The binder covers a highly charged surface of an FxLYD domain-containing protein from Streptomyces, formed by a short helical segment, several strands and neighbouring loops. Arginine, lysine and aspartate side chains lie there among hydrophobic groups and exposed backbone.

Target sequence: MPWKIARTPFTSISTPANTAEAGRRFDDVKSGVDARDDVRLGTPATASDGRTTVEVTATNSADSAKSFTVEVDFTDRDGKLLDAVVLTVSDVPAGGTGKGTARSTHDLSGDVRAKVPRAVRH

The binder is a nanobody (VHH) that meets this surface mainly through its CDR3 loop.

Starting sequence: QVQLVESGGGLVQAGDSLRLSCAASGRGFSKHSMGWFRQALGKEREFVAVINGIDGSTYYTDSVKGRFTISRDNAKNTVYLQMNSLKPEDTAVYYCARPIGIYEPPLPYPGDYDYWGQGTQVTVSS

Predicted structure:
């Protein structure tokens, strides 16, 4: 439980590069189905190594096993992008759920929020 | 694309009630949190209320607790703000908002939201 974290200036050196990498990851699955309504984010938390994590739950309403490629953007309270990561929740059974954990690529400080701007089922 | 359209604003007297509506169009609505924000002239946009799409739980800023009620009608893709016992301090443009994605935590910050309506004016005279 973080009880005292000093706010640091923006020193993110990879945020634009992380969003470009996310674009490339989604090019690989561009024929899939928009799945944002089937993806749920938990509450962001600070892991013991200082990174921010959030649980991702994908629900597969299809009649066959599917994988989900999910972008998670970490933002401050005003929506400014702090980090972006892409994960795949693989081989979710028909009618089932799958879980993954999004983890920031560097330490984030302050009241960190998480968003899913893109998710594709494939 | 998602579009949000607020309605129900107007000029009322202190102590009156108004009901705002926010109609959502486009892709799905039923699991998403929906929020109301307001912006008085010369001030920053501030949080008013949110209703969670997963469990229907509601959260309010302190100045409206007990007077305002947020609710939703999934069949109509509409969220409402019932505003009772209105005060001149409630005068503002009211906006509804929706995030991209589905979220378990409360969403009390403007940065939690991606789609915004154009707003509806509420003016409360003394």
């Amino acid at each position: 439980m973080p009880w005292k974290i000093a706010r640091t200036p923006f020193t993110s050196i990879s945020t634009p590069a992380n969003t470009a990498e996310a674009g490339r990851r989604f090019d690989d699955v561009k024929s899939g189905v928009d799945a944002r309504d089937d993806v749920r984010l938990g509450t962001p938390a600070t892991a013991s190594d200082g990174r921010t994590t959030v649980e991702v739950t994908a629900t597969n309403s299809a009649d066959s096993a599917k994988s989900f490629t999910v972008e998670v953007d970490f933002t401050d309270r005003d929506g400014k992008l702090l980090d972006a990561v892409v994960l795949t929740v693989s081989d979710v059974p028909a009618g089932g759920t799958g879980k993954g954990t999004a983890r920031s690529t560097h330490d984030l400080s302050g009241d960190v929020r998480a968003k899913v701007p893109r998710a594709v089922r494939h | 694309q998602v579009q949000l359209v607020e309605s129900g604003g107007g000029l009322v007297q202190a102590g009156d009630s108004l009901r705002l509506s926010c109609a959502a169009s486009g892709r799905g609505f039923s699991k998403h949190s929906m929020g109301w924000f307001r912006q008085a002239l010369g001030k920053e946009r501030e949080f008013v209320a949110v209703i969670n799409g997963i469990d229907g739980s509601t959260y309010y800023t302190d100045s409206v607790k007990g007077r305002f009620t947020i609710s939703r009608d999934n069949a109509k893709n509409t969220v409402y703000l019932q505003m009772n016992s209105l005060k001149p301090e409630d005068t503002a443009v009211y906006y509804c908002a929706r995030p991209i994605g589905i979220y378990e935590p409360p969403l009390p910050y403007p940065g939690d939201y991606d789609y915004w309506g154009q707003g509806t004016q509420v003016t409360v005279s003394s």

Residues are numbered sequentially along each chain, not by an antibody scheme. Each candidate is made from, and compared with, the best design so far, called the incumbent. All structures and outcomes are computed predictions, plausible but untested by experiment.

## Candidate 1: Tyr103→Leu

With Tyr103→Leu in CDR3, the nanobody is predicted to bind far worse. The tyrosine rests against target Leu41 and Lys115 and hydrogen-bonds to the backbone of target Val116. Leucine is shorter and lacks the hydroxyl, which may matter here, but the candidate has no reliable modelled pose to confirm this.

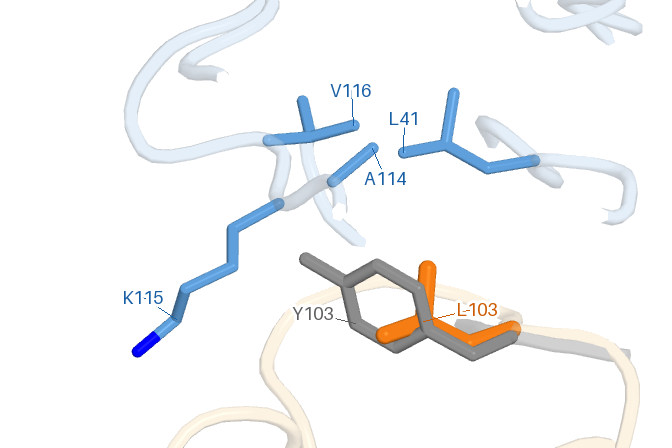
Tyr103→Leu, with the old side chain in gray, the new one in orange, and target Leu41, Ala114, Lys115 and Val116 in blue. Only one of the repeated predictions is pictured each time, with dashes for its possible hydrogen bonds; some don't hold up in repeat predictions, and the text doesn't count them.

## Candidate 2: Asp112→Arg

Asp112→Arg in CDR3 sharply decreases predicted affinity. The aspartate forms a salt bridge with target Arg113. The candidate cannot be placed with confidence, but reversing the charge probably turns that attraction into repulsion.

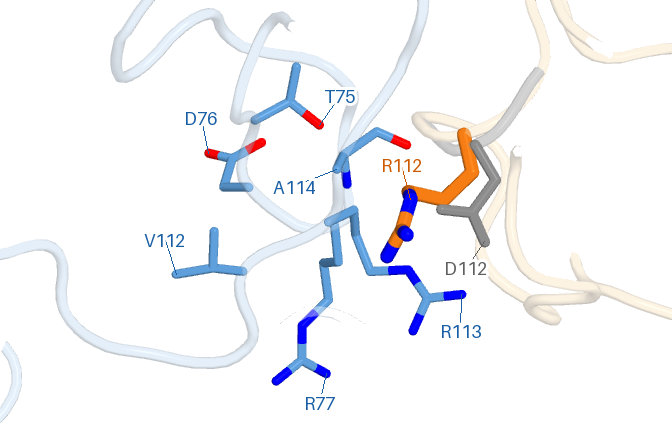
Asp112→Arg laid onto the incumbent's pose, near target Asp76, Arg77 and Arg113.

## Candidate 3: Gly111→Arg

Predicted affinity decreases greatly with Gly111→Arg. This CDR3 glycine shares a backbone-to-backbone hydrogen bond with target Arg77. A long, positive side chain may crowd that approach or repel the target arginine, though the resulting geometry is uncertain.

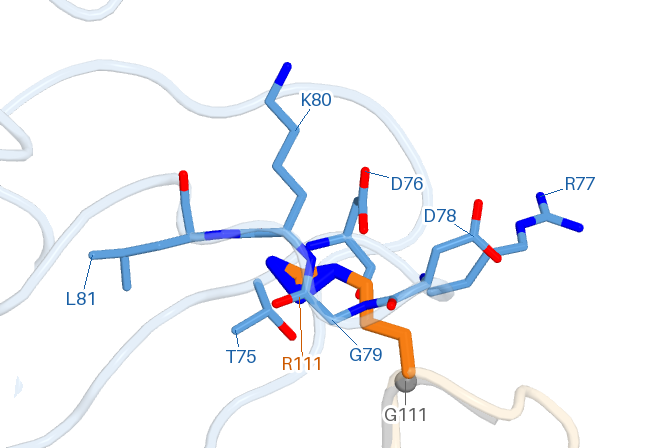
Gly111→Arg superimposed on the incumbent's pose, beside target Arg77, Asp78 and Gly79.

## Candidate 4: Glu104→Lys

The Glu104→Lys candidate is predicted to bind much worse. On the target, this CDR3 glutamate lies against Arg40 and Gly42, forms a salt bridge with Arg40 and pairs backbones with Leu41. No dependable pose emerges for lysine, whose charge would presumably repel target Arg40.

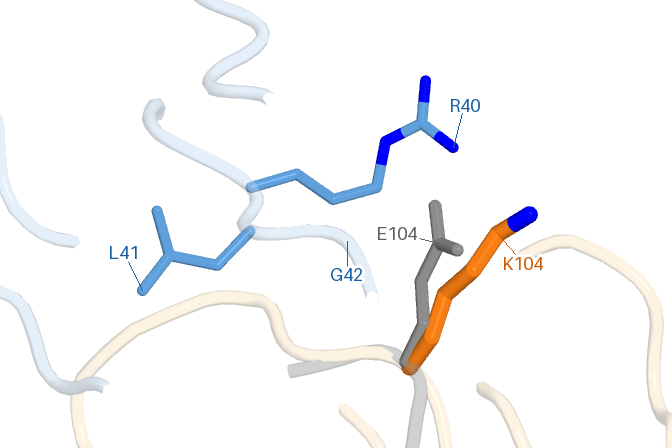
Glu104→Lys with target Arg40, Leu41 and Gly42.

## Candidate 5: Tyr109→His

Tyr109→His in CDR3 causes a large decrease in predicted affinity, so the starting design remains the incumbent. Tyrosine contacts target Arg77, Asp111 and Arg113 and hydrogen-bonds to the aspartate. Histidine's smaller ring may not span these partners, although its placement is unresolved.

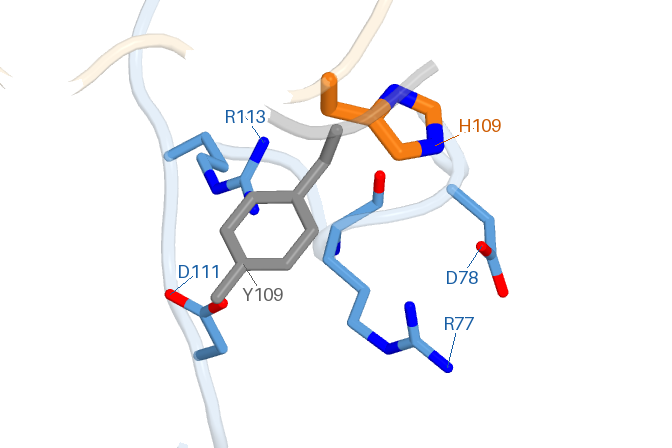
Tyr109→His with target Arg77, Asp78, Asp111 and Arg113.

## Candidate 6: Ile100→Glu

With Ile100→Glu in CDR3, predicted affinity increases, and this candidate becomes the incumbent. Isoleucine offers target Arg36 only nonpolar contact. Glutamate keeps the packing and adds a salt bridge to that arginine, the likely source of the gain.

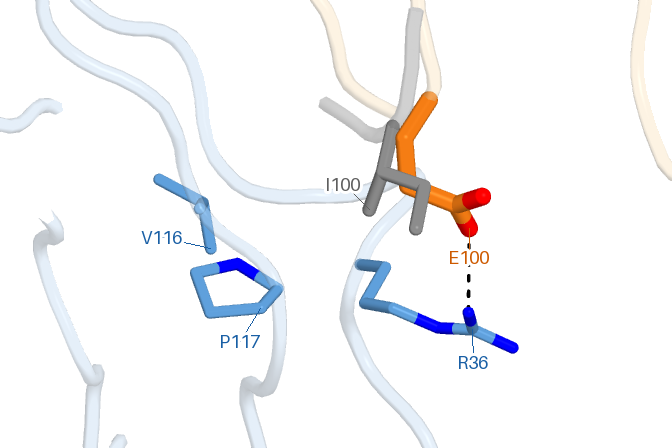
Ile100→Glu with target Arg36, Val116 and Pro117.

## Candidate 7: Pro105→Gln

The Pro105→Gln candidate is predicted to bind better, and the substitution is carried forward. This CDR3 proline touches target Thr43 in the starting design but has no consistent partner in the incumbent. Glutamine restores the contact, perhaps because its longer, flexible side chain reaches the threonine more easily.

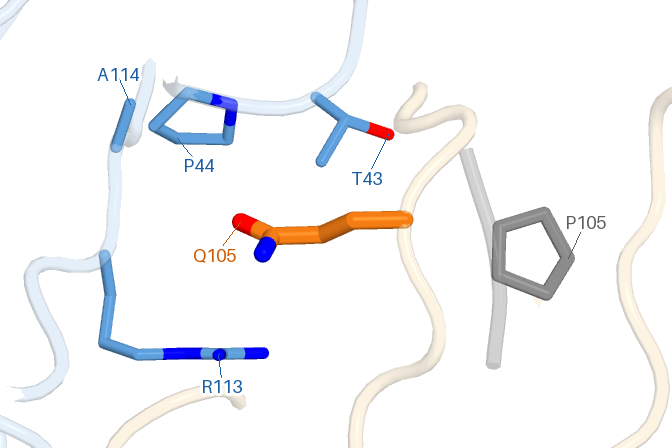
Pro105→Gln with target Thr43, Pro44, Arg113 and Ala114.

## Candidate 8: Gly101→Asn

Gly101→Asn in CDR3 increases predicted affinity and joins the incumbent. Glycine makes no lasting contact, whereas asparagine sits against target Val116 and hydrogen-bonds to its backbone, a role well suited to an amide.

Binder Tyr103 gives up its own bond to Val116 and its contact with target Lys115, instead touching target Ala114 and bonding to that backbone. Binder Glu104 also gains packing against target Leu41. The benefit may come from this whole rearrangement.

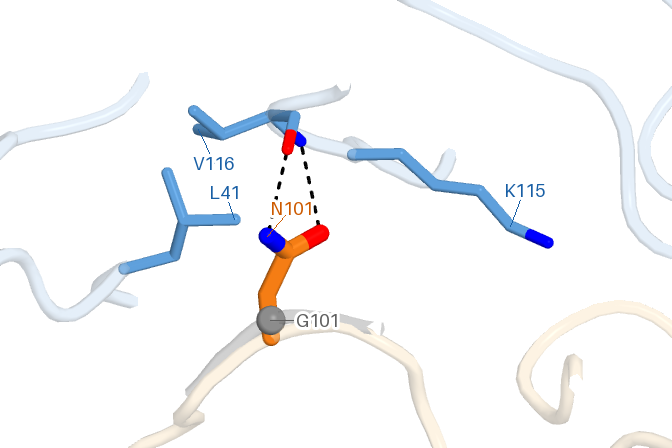
Gly101→Asn with target Leu41, Lys115 and Val116.

## Candidate 9: Asp114→Ser

Asp114→Ser in CDR3 leaves predicted affinity about the same and is not adopted. A salt bridge with target Lys115 gives way to a glancing contact, and binder Gly111 loses a backbone hydrogen bond to that lysine. The bridge seems dispensable, possibly because water competes for the charges.

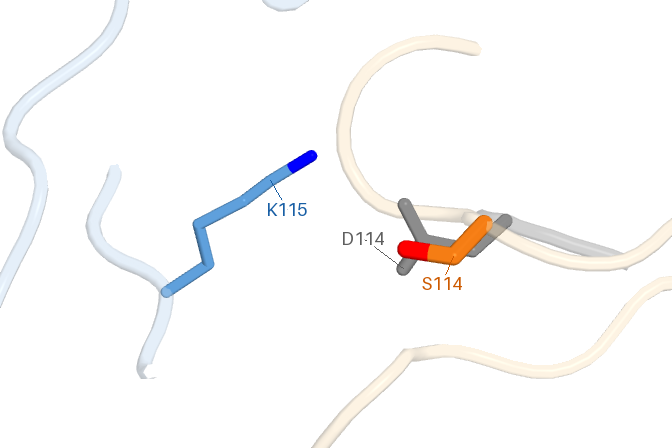
Asp114→Ser with target Lys115.

## Candidate 10: Leu107→Phe

Predicted affinity holds roughly level with Leu107→Phe in CDR3, and the incumbent stands. Leucine only grazes target Arg113, while phenylalanine packs against it. Binder Arg27 and Asn101 also gain contacts with target Arg36 and Leu41, respectively.

Other changes may offset these gains. Binder Gln105 leaves target Thr43, binder Pro106 and Tyr109 lose their hydrogen bonds to target Arg113 and Asp111, and binder Glu104 approaches the like-charged target Glu55.

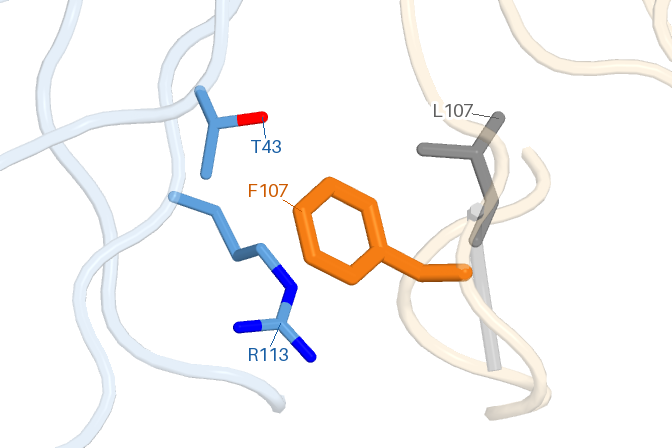
Leu107→Phe with target Thr43 and Arg113.

## Candidate 11: Asp114→Tyr

The Asp114→Tyr candidate is predicted to bind worse and is set aside. The salt bridge to target Lys115 disappears, and tyrosine finds no stable partner. Since serine loses the same bridge without evident cost, the ring's bulk may be responsible, but the contacts do not settle this.

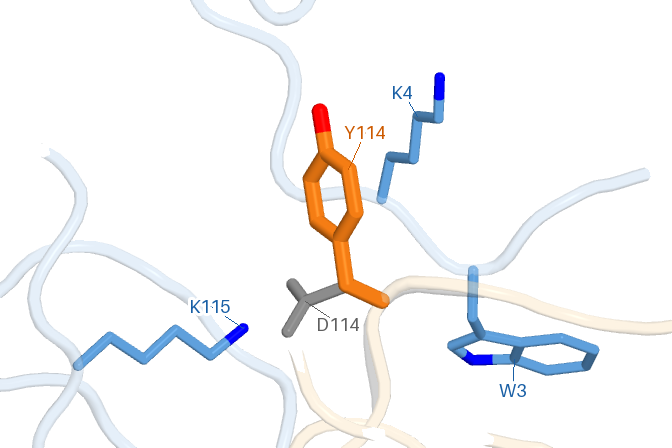
Asp114→Tyr with target Trp3, Lys4 and Lys115.

## Candidate 12: Tyr113→Thr

Tyr113→Thr in CDR3 makes little difference to predicted affinity and is not kept. Both side chains merely brush target Lys115, suggesting that the ring contributes little to the interface.

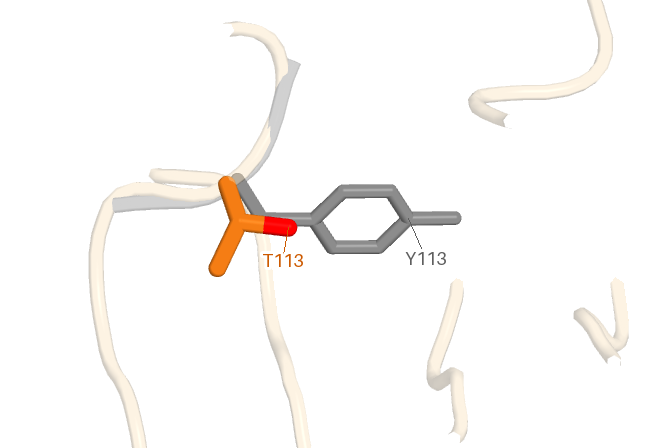
Tyr113→Thr, with no target residue close enough to be drawn.

## Candidate 13: Tyr103→Ile

With Tyr103→Ile, the nanobody is predicted to bind about as well, and the incumbent stays. Isoleucine keeps the contact with target Leu41 but loses the packing and hydrogen bond at target Ala114. Binder Gln105 gains contact with target Arg113, while binder Tyr109 stops packing against target Asp111 and binder Gly111 loses its bond to target Arg77.

Hydrophobic contact thus appears sufficient at position 103 in this incumbent. The contrast with leucine could reflect side-chain shape or the intervening substitutions, since binder Asn101 now holds target Val116.

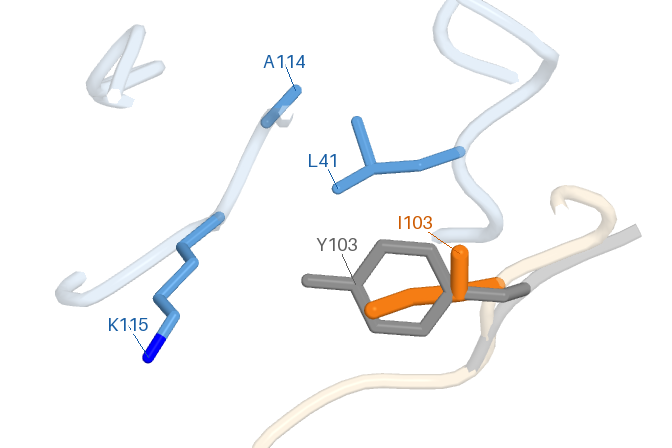
Tyr103→Ile with target Leu41, Ala114 and Lys115.

## Candidate 14: Tyr113→Phe

Predicted affinity is essentially unchanged by Tyr113→Phe, which is not retained. Without the hydroxyl, the ring remains in marginal contact with target Lys115. In CDR1, binder Arg27 gains contact with target Arg36, to no apparent benefit.

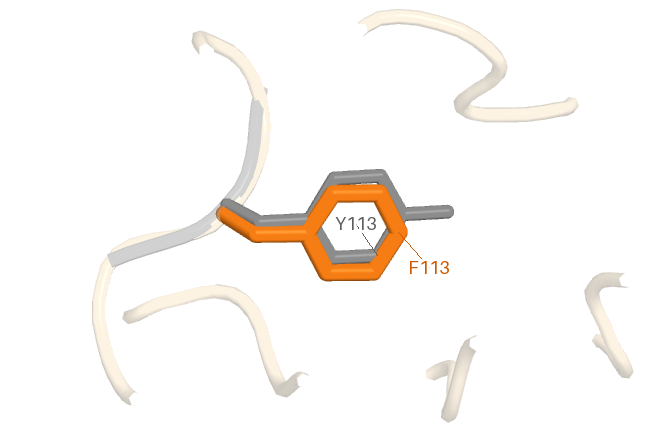
Tyr113→Phe, with no target residue within drawing range.

## Candidate 15: Asp112→Leu

Asp112→Leu decreases predicted affinity and is discarded. Leucine lies against target Arg113 but cannot replace the salt bridge. Binder Pro106 and Gly111 lose backbone hydrogen bonds to target Arg113 and Arg77, and binder Tyr109 loses packing against target Asp111. Together with the arginine result, this suggests that negative charge here steadies the surrounding loop on the target.

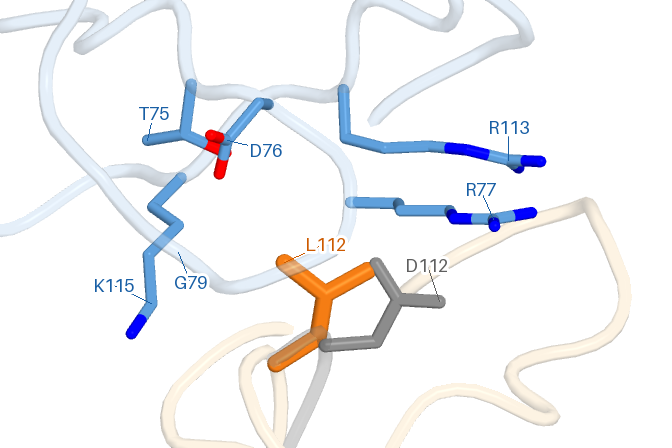
Asp112→Leu with target Arg77, Arg113 and Lys115.

## Candidate 16: Leu107→Val

The Leu107→Val candidate roughly matches the incumbent in predicted affinity and does not replace it. Valine, like leucine, scarcely reaches target Arg113, so there is probably little packing to lose. Binder Glu104 nears the like-charged target Glu55 without obvious penalty.

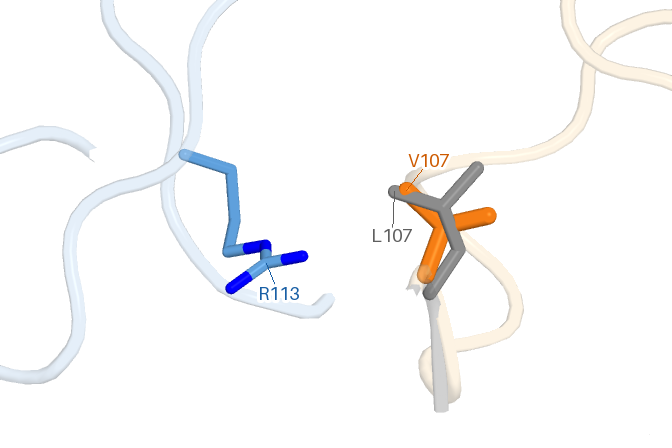
Leu107→Val with target Arg113.

## Final design and target preferences

The best design is candidate 8, carrying Ile100→Glu/Gly101→Asn/Pro105→Gln. It is predicted to bind far better than the starting nanobody, and its interface is modelled with confidence.

Final sequence: QVQLVESGGGLVQAGDSLRLSCAASGRGFSKHSMGWFRQALGKEREFVAVINGIDGSTYYTDSVKGRFTISRDNAKNTVYLQMNSLKPEDTAVYYCARPENIYEQPLPYPGDYDYWGQGTQVTVSS

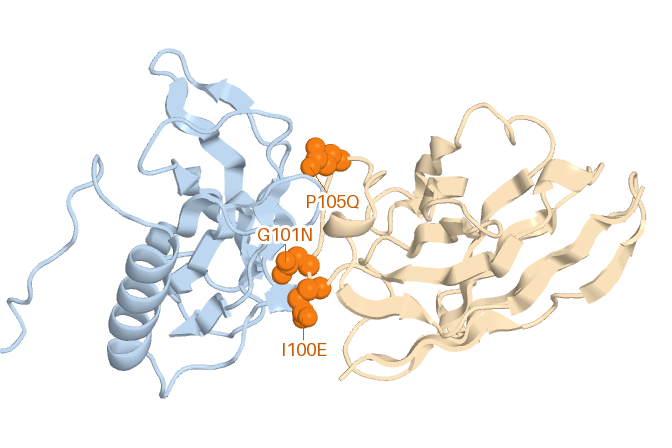
The final complex, with the target in pale blue, the binder in pale orange and the substituted side chains as orange spheres.

The predictions favor an acidic CDR3 facing the target's arginines: binder Glu100, Glu104 and Asp112 pair with target Arg36, Arg40 and Arg113, respectively. They also favor amides at binder positions 101 and 105, reaching target Val116 and Thr43, along with tyrosine at 109 and glycine at 111 beside target Arg77. Backbone hydrogen bonds from binder Ile102 and Glu104 to target Leu41 hold the loop along the strand.

Binder position 103 suits tyrosine, with isoleucine comparable in the improved design. Positions 107 and 113 tolerate the substitutions tried without gain, and 114 accepts serine. The predictions disfavor positive side chains at binder positions 104, 111 and 112, leucine at 112, histidine at 109, tyrosine at 114 and, at least in the starting design, leucine at 103.